# Side-chain swaps in a minibinder against VirB1

The target is VirB1 from Gammaproteobacteria: MFELLACPIVVPPEHMSAIVRTESQANPFAVGVVGHNLSRQPTSQNEAKKLVAQLAKDKMNYSVGVAQVNQVNFSNYGLNINNMFELCTNLNVGSRILKSCYERYKSWEKAYSCYYAGNDQTGFHHGYVNNVLKNMTLPILKNLNLPTTQRSNDTPIRLIPHQNQKEGGQFIQETKPTLRQRRLSSPLSVLTD

The starting minibinder: DEVMDMLFEPDEREAVRELRRRHPDPDPSPYQLMRELARAAGPNGYYRDGDRRYRLVWAAQLQ

A model of the two together, with the target as the first chain:
């Protein structure tokens, strides 16, 4: 499922892997909306496109795909409804944004802040940079299963990370519940007034 | 339907569905309905429709 190193990217894989873990937990259909926590994420490209069509119609501030590319960047990087959820296309665009951030600030930590908020400060203040740095301590998903040297006349084997193993499948175990997860746990009932 | 399920929690969907049914716009957007629900929900995030009360989970996040 996760094929980060198989996609063309323009930054070192360890940085892009950390961004992807932080932004979407490697979910290719992820959609984020500023100011609103979705009840659930899309589970298919078709669901994701339907959601984005509505968000765009309502002029919401949203981000899409495995790298969570923000809608403000779509025109400059060639994303549209037909390609924005394609894994390698989204990942390539995310890597180009991160590279641009690195070239502007000459520091990976400041580049993470820039990726988050377009400046070198907000990602530090909001804890985003720290979250990326935590995910840098995890193996690159493709590199978890790098082969040892094979014996006879080998064709290189490209390994795909296991999704359900010790990292909690494809993603880290969930953090503490958000405000949405602490909502009323029962359906609305008739209350005695 | 899929869009509504992704946007709203189950009890929010009940309130949104009712508001949509009697909405003067024949096809109100989900975010228009969400804003109307947030406006109707008062400071504690409750929305009242008749004798029923709904807790809007995200209303506290918006305010």

All structures and binding effects described here are computed, not measured.

## p.Arg13Ser

Binder Arg13, in helix 2, only grazes target Ser39. What happens when it becomes serine?

The variant ranks worse, so the starting design remains the running best. The binder can no longer be placed reliably on the target. So faint a contact hardly explains this, though serine may support the helix less well than arginine.

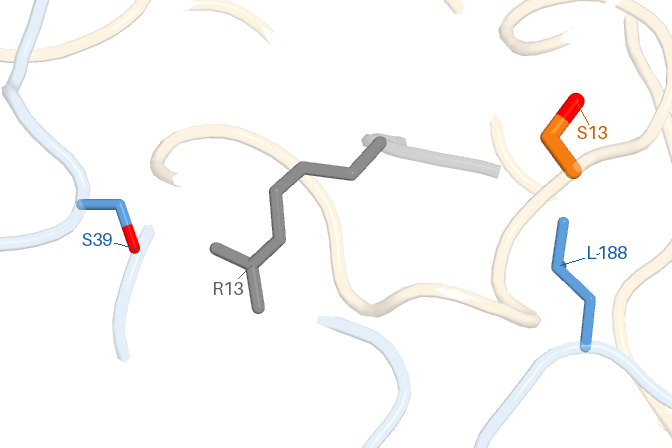
p.Arg13Ser on the earlier pose, with the old side chain gray, the new one orange, and target Ser39 and Leu188 blue. Dashes in these pictures mark polar contacts in a single prediction; the text follows the consensus of the predictions, so the two can differ.

## p.Glu9Asn/p.Gln61Arg

In the binder's loops, Glu9 rests against target Ser39, while Gln61 brushes target Asn37 and Leu179. How do asparagine and arginine fare in their places?

Computed binding goes up, and both swaps enter the running best. In a shifted pose, Asn9 only skims target Ser39 and Arg61 lies against target Asn37. Binder Tyr31 gains contact with target His36 as binder Met34 loses it. Arginine's reach or the more positive overall charge may help, but neither swap can be credited alone.

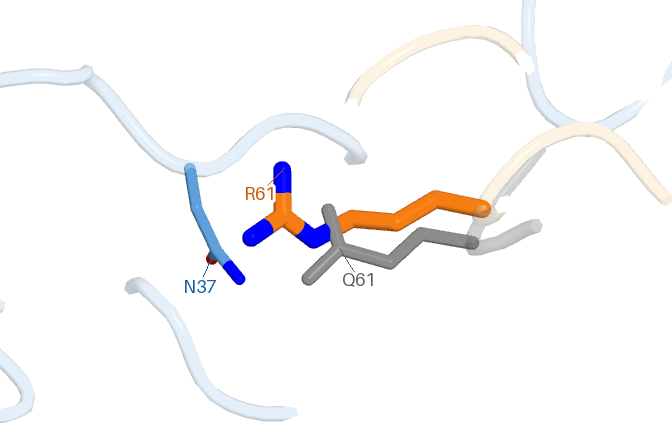
p.Gln61Arg beside target Asn37, with the old binder overlaid on the new pose.

## p.Phe8Ser/p.Ser29Asn

Binder Phe8 lightly touches target Ser39, and binder Ser29 hydrogen-bonds to target Asp58. What follows when these loop residues become serine and asparagine?

The pair ranks far worse than the running best and yields no dependable pose. Asparagine may be too long to keep the bond to Asp58, or losing the phenyl ring may loosen the binder's own packing. This step cannot separate the two.

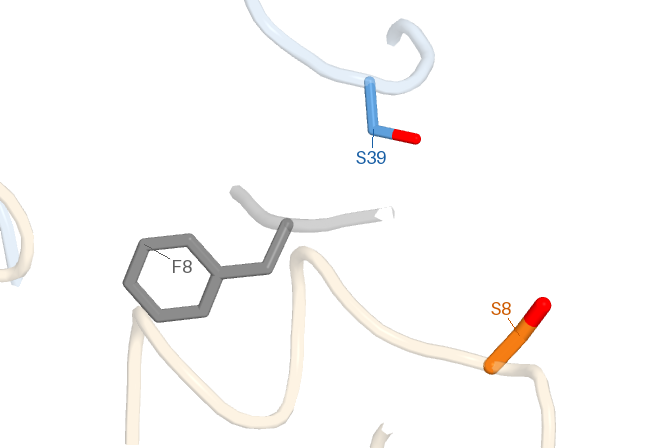
p.Phe8Ser near target Ser39, shown on the earlier pose.

## p.Leu62Arg

Leu62, in the binder's final loop, has no lasting contact with the target. Does a positive charge here matter?

Computed binding is essentially unchanged, and the running best keeps leucine. Arginine finds no steady partner either, which suggests that this position contributes little to the interface.

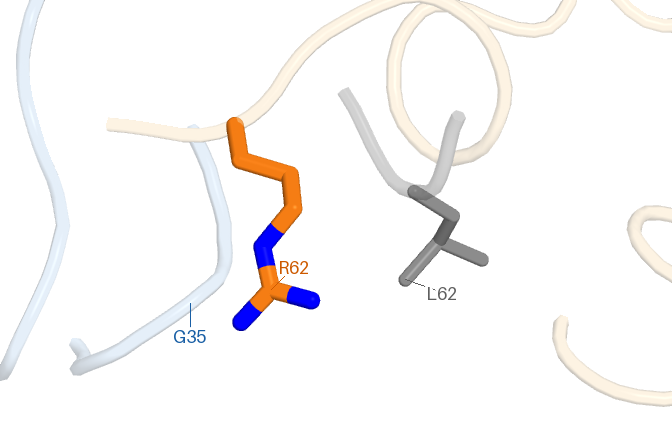
p.Leu62Arg and target Gly35, shown on the new pose.

## p.Met6Asn/p.Trp58Tyr

Met6, in binder helix 1, nestles among target Arg40, Pro42, Glu47 and Leu51, and its backbone hydrogen-bonds to the backbone of target Ser39 and Arg40. Binder loop residue Trp58 leans on target His36. What do asparagine at 6 and tyrosine at 58 do?

Together they are predicted to weaken binding greatly, and neither is kept. No trustworthy pose emerges. Short, polar asparagine probably fills methionine's niche poorly, although tyrosine's smaller ring could also cost contact.

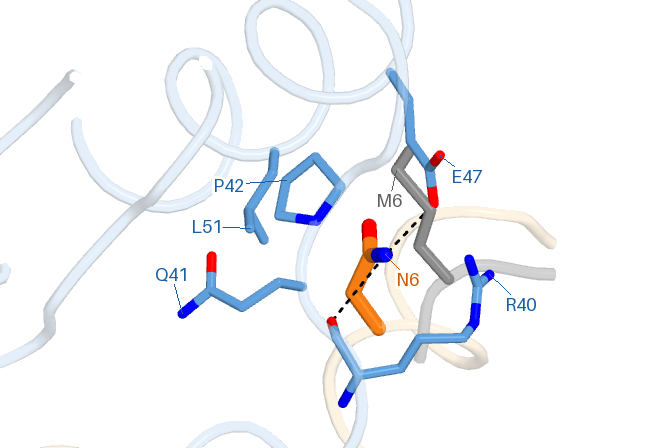
p.Met6Asn among target Arg40, Gln41, Pro42, Glu47 and Leu51.

## p.Val3Gly

Val3, in binder helix 1, sits against target Lys50, Leu51 and Gln54. What is the effect of removing its side chain?

Computed binding goes down sharply from the running best, and the binder's placement becomes uncertain. Glycine offers nothing to cover this face of the target helix, and its flexibility may also fray helix 1. Because the swap comes alone, the loss can be assigned to position 3.

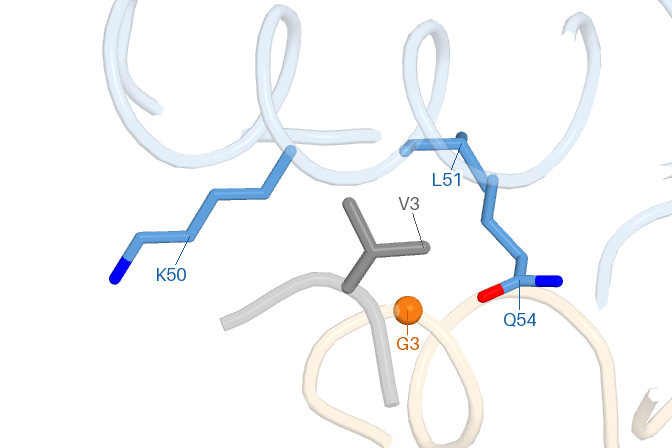
p.Val3Gly facing target Lys50, Leu51 and Gln54.

## p.Met6Glu/p.Asn9Tyr

Binder Met6 makes its backbone bonds to target Ser39 and Arg40 and contacts target Arg40, Pro42, Glu47 and Leu51, while binder Asn9 just reaches Ser39. How does the design respond to glutamate at 6 and tyrosine at 9?

The combination is computed to be highly unfavorable and is dropped. With no reliable pose, the cause is a matter of inference. Glutamate would put a negative charge beside target Glu47 and nonpolar Leu51, and tyrosine may crowd the binder's loop.

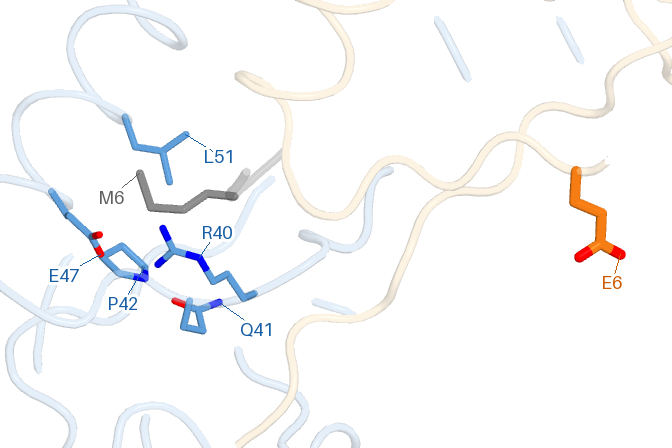
p.Met6Glu on the earlier pose, with target Arg40, Gln41, Pro42, Glu47 and Leu51.

## p.Ala59Ile

Binder loop residue Ala59 makes no steady target contact. What comes of a larger, branched isoleucine?

It ranks worse than the running best, and the modelled complex is uncertain. Contacts do not explain the loss. The extra bulk might disturb the loop that presents neighboring binder Trp58.

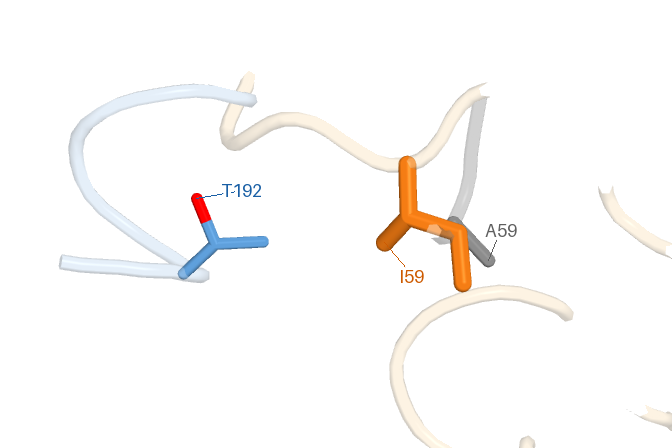
p.Ala59Ile and target Thr192, shown on the earlier pose.

## p.Asn9Tyr/p.Gln63Asn

Binder Asn9 has only a glancing contact with target Ser39, and Gln63, the binder's last residue, has no regular partner. Where do tyrosine at 9 and asparagine at 63 leave the design?

They leave it ranking far worse than the running best, without a dependable pose. Both steps containing Tyr9 fare badly, hinting that a large ring is unwelcome there, but neither tests it alone.

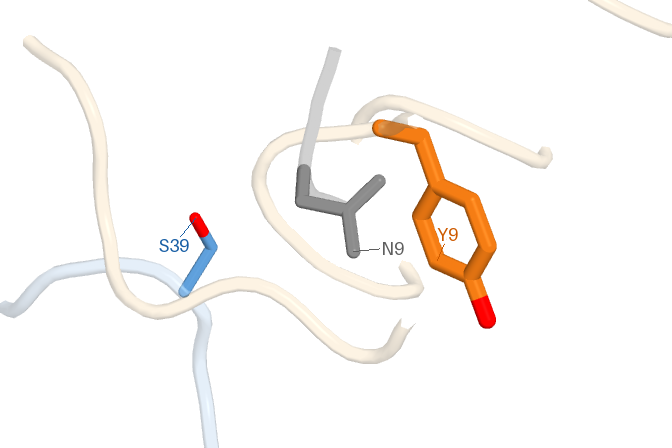
p.Asn9Tyr next to target Ser39, shown on the earlier pose.

## p.Asp5Leu/p.Ala59Glu

Asp5, in binder helix 1, brushes target Ser39 and Arg40, whereas binder Ala59 has no lasting target contact. What if the first becomes leucine and the second glutamate?

Predicted binding weakens greatly, so the running best stands. The variant cannot be positioned with confidence. Leucine may forfeit an attraction to target Arg40, and glutamate, like isoleucine before it, may be too large for position 59.

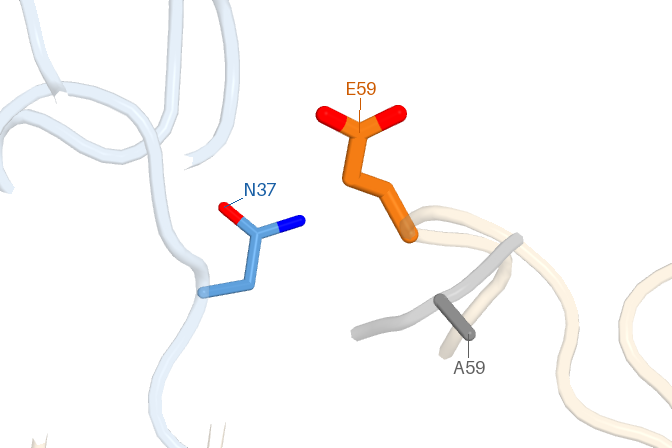
p.Ala59Glu and target Asn37, shown on the earlier pose.

## p.Tyr31Ile/p.Arg39Asn

In binder helix 3, Tyr31 lies against target His36, Asp58 and Met60, while Arg39 has no steady target contact. How do isoleucine at 31 and asparagine at 39 compare?

This design ranks far better and becomes the running best. The pose shifts: Ile31 keeps target Asp58 and Met60 but leaves His36, and binder Arg61 meets target Ile157. Binder Asn39 gains no partner. Compact, nonpolar isoleucine may seat the helix better against Met60, though the swap at 39 could contribute indirectly.

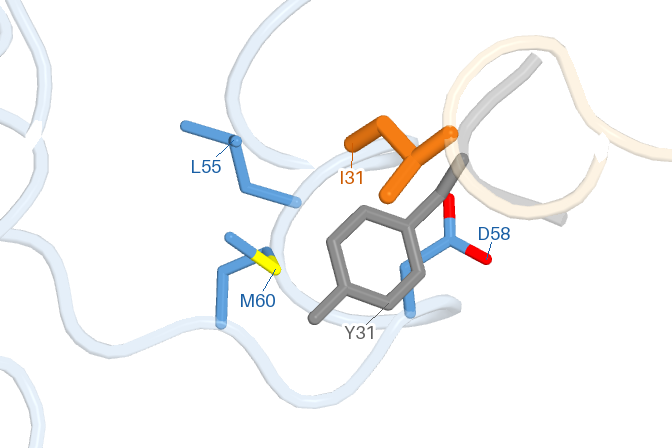
p.Tyr31Ile on the new pose, with target Leu55, Asp58 and Met60.

## p.Leu7Met/p.Ile31His

Leu7, in binder helix 1, touches target Leu51, and binder Ile31 touches target Asp58 and Met60. What happens with methionine at 7 and histidine at 31?

Computed binding goes down steeply, and both swaps are discarded. Met7 still reaches Leu51, but His31 keeps only Asp58. As the pose moves, binder Ser29 loses its hydrogen bond to target Asp58, and binder Arg61 leaves target Ile157. A polar ring probably suits Met60 less well than isoleucine does, although the more flexible methionine at 7 may share the blame.

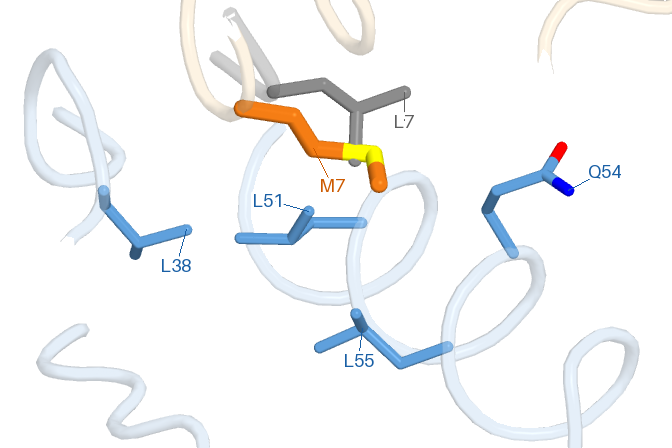
p.Leu7Met on the new pose, with target Leu38, Leu51, Gln54 and Leu55.

## p.Arg61Gln

In the running best, binder Arg61 rests on target Ile157. What does returning to the original glutamine do?

The two designs rank about the same, and Arg61 stays. Gln61 lies against target Gly35 and His36, hydrogen-bonding to His36 and the backbone of target Asn37. Binder Phe8 also gains a backbone hydrogen bond to target Ser39. These bonds may simply offset the lost contact and the cost of shedding water. Arginine appears dispensable, at least in this background.

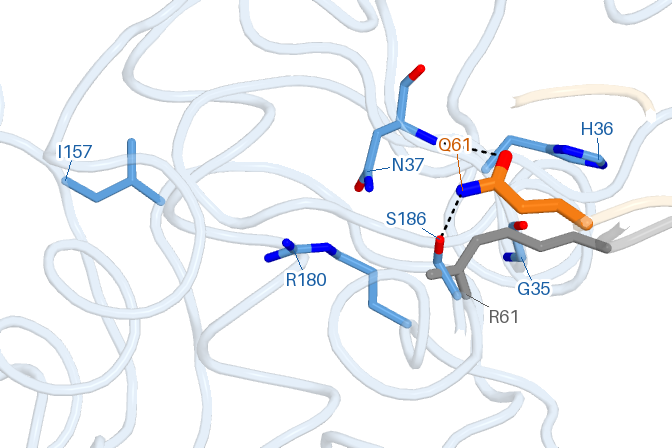
p.Arg61Gln with target Gly35, His36, Asn37, Ile157, Arg180 and Ser186.

## p.Asp5Val/p.Ile31Pro

Binder Asp5 skims target Ser39 and Arg40, while binder Ile31 presses on target Asp58 and Met60. How do valine and proline fare at these helical positions?

The pair is computed to be strongly unfavorable next to the running best, and no reliable pose results. Proline lacks a backbone amide hydrogen and may reshape the start of helix 3. Valine, like leucine earlier, removes the negative charge near target Arg40. Either could be responsible.

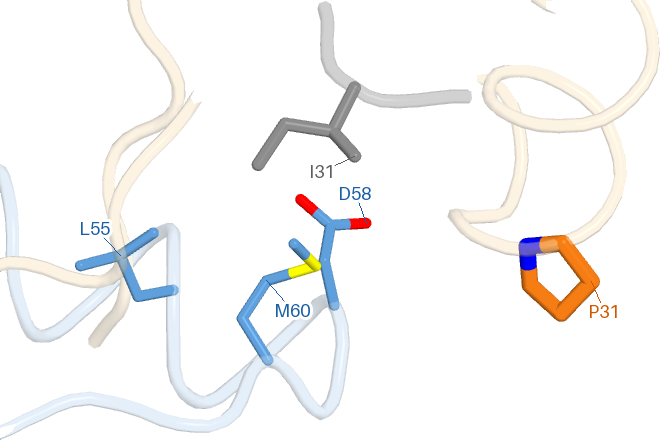
p.Ile31Pro on the earlier pose, with target Leu55, Asp58 and Met60.

## p.Asn44Asp

Binder loop residue Asn44 has no steady contact with the target. What changes when its amide becomes a similarly sized carboxylate?

The swap is predicted to strengthen binding and joins the running best. Asp44 has no regular target partner either; the pose shifts, and binder Arg61 loses target Ile157. The contacts do not account for the gain, which might arise from a steadier loop within the binder.

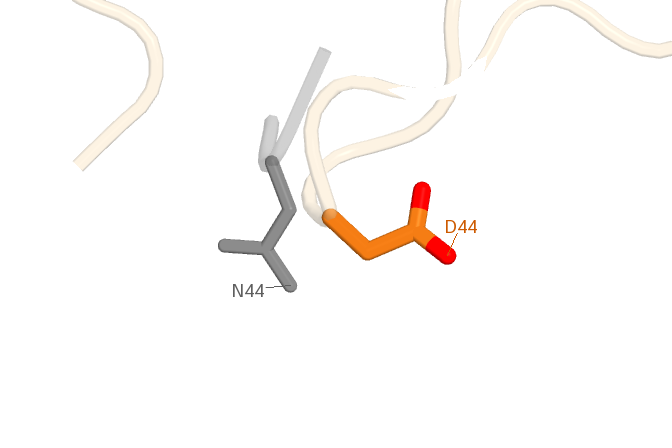
p.Asn44Asp on the new pose, with no target residue near enough to draw.

## p.Leu7Phe

Binder Leu7 meets target Leu51 from helix 1. What does an aromatic ring do in its place?

The variant ranks far worse, and leucine is retained. Phe7 touches target His36, Leu38, Leu51 and Leu55 and makes a backbone hydrogen bond to His36, which binder Met34 now also contacts. However, the pose shifts. Binder Met6 loses its backbone bond with target Arg40, and binder Trp58 loses both its backbone bond to target His36 and its contact with target Met60. The ring seems to gain its own contacts by prying more valuable ones apart.

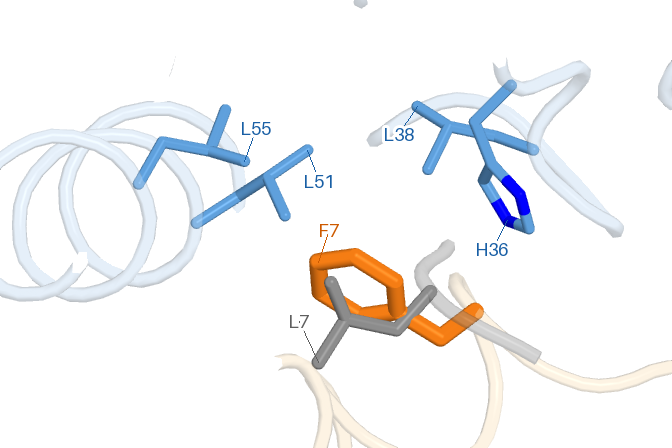
p.Leu7Phe among target His36, Leu38, Leu51 and Leu55.

## The best design and what VirB1 favors

The overall best carries p.Glu9Asn/p.Tyr31Ile/p.Arg39Asn/p.Asn44Asp/p.Gln61Arg. It ranks far better than the start, and its interface is predicted with confidence.

Its sequence: DEVMDMLFNPDEREAVRELRRRHPDPDPSPIQLMRELANAAGPDGYYRDGDRRYRLVWAARLQ

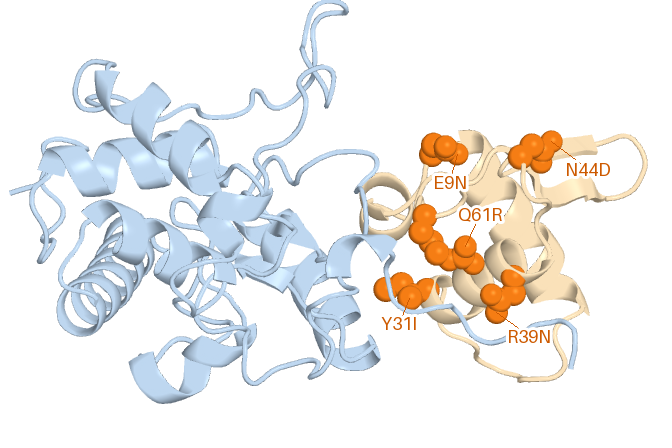
The final complex, with the target pale blue, the binder pale orange and side chains that differ from the start as orange spheres.

The predictions favor a binder whose helix 1 presents medium-sized nonpolar side chains around target Leu51. Binder Val3 also covers target Lys50 and Gln54, and Leu7 adds contact without excess bulk. Binder Met6 fits among target Arg40, Pro42, Glu47 and Leu51 while its backbone pairs with target Ser39 and Arg40. Binder Glu2 forms a salt bridge with target Lys50 but lies near like-charged target Glu47; no step tests it.

In a neighboring patch, binder Ser29 hydrogen-bonds to target Asp58, binder Pro30 meets target Gln54, and binder Ile31 rests on target Asp58 and Met60. Binder Trp58 contacts target His36 and Met60, with a backbone hydrogen bond to His36. The best-ranked designs have a small hydrogen-bonding side chain at 29, a compact nonpolar one at 31 and a large aromatic one at 58, although all three preferences rest on paired swaps. Elsewhere in the binder, aspartate is favored at 44, while glutamine at 61 and arginine at 62 are tolerated.

The predictions disfavor glycine at binder position 3, phenylalanine at 7, serine at 13 and added bulk at 59. Paired swaps also warn, less firmly, against polar or charged residues at 6, nonpolar ones at 5, tyrosine at 9, and histidine or proline at 31. Overall, computed binding favors preserving the fit of binder Val3, Met6, Leu7 and Trp58 over adding contacts that disturb it.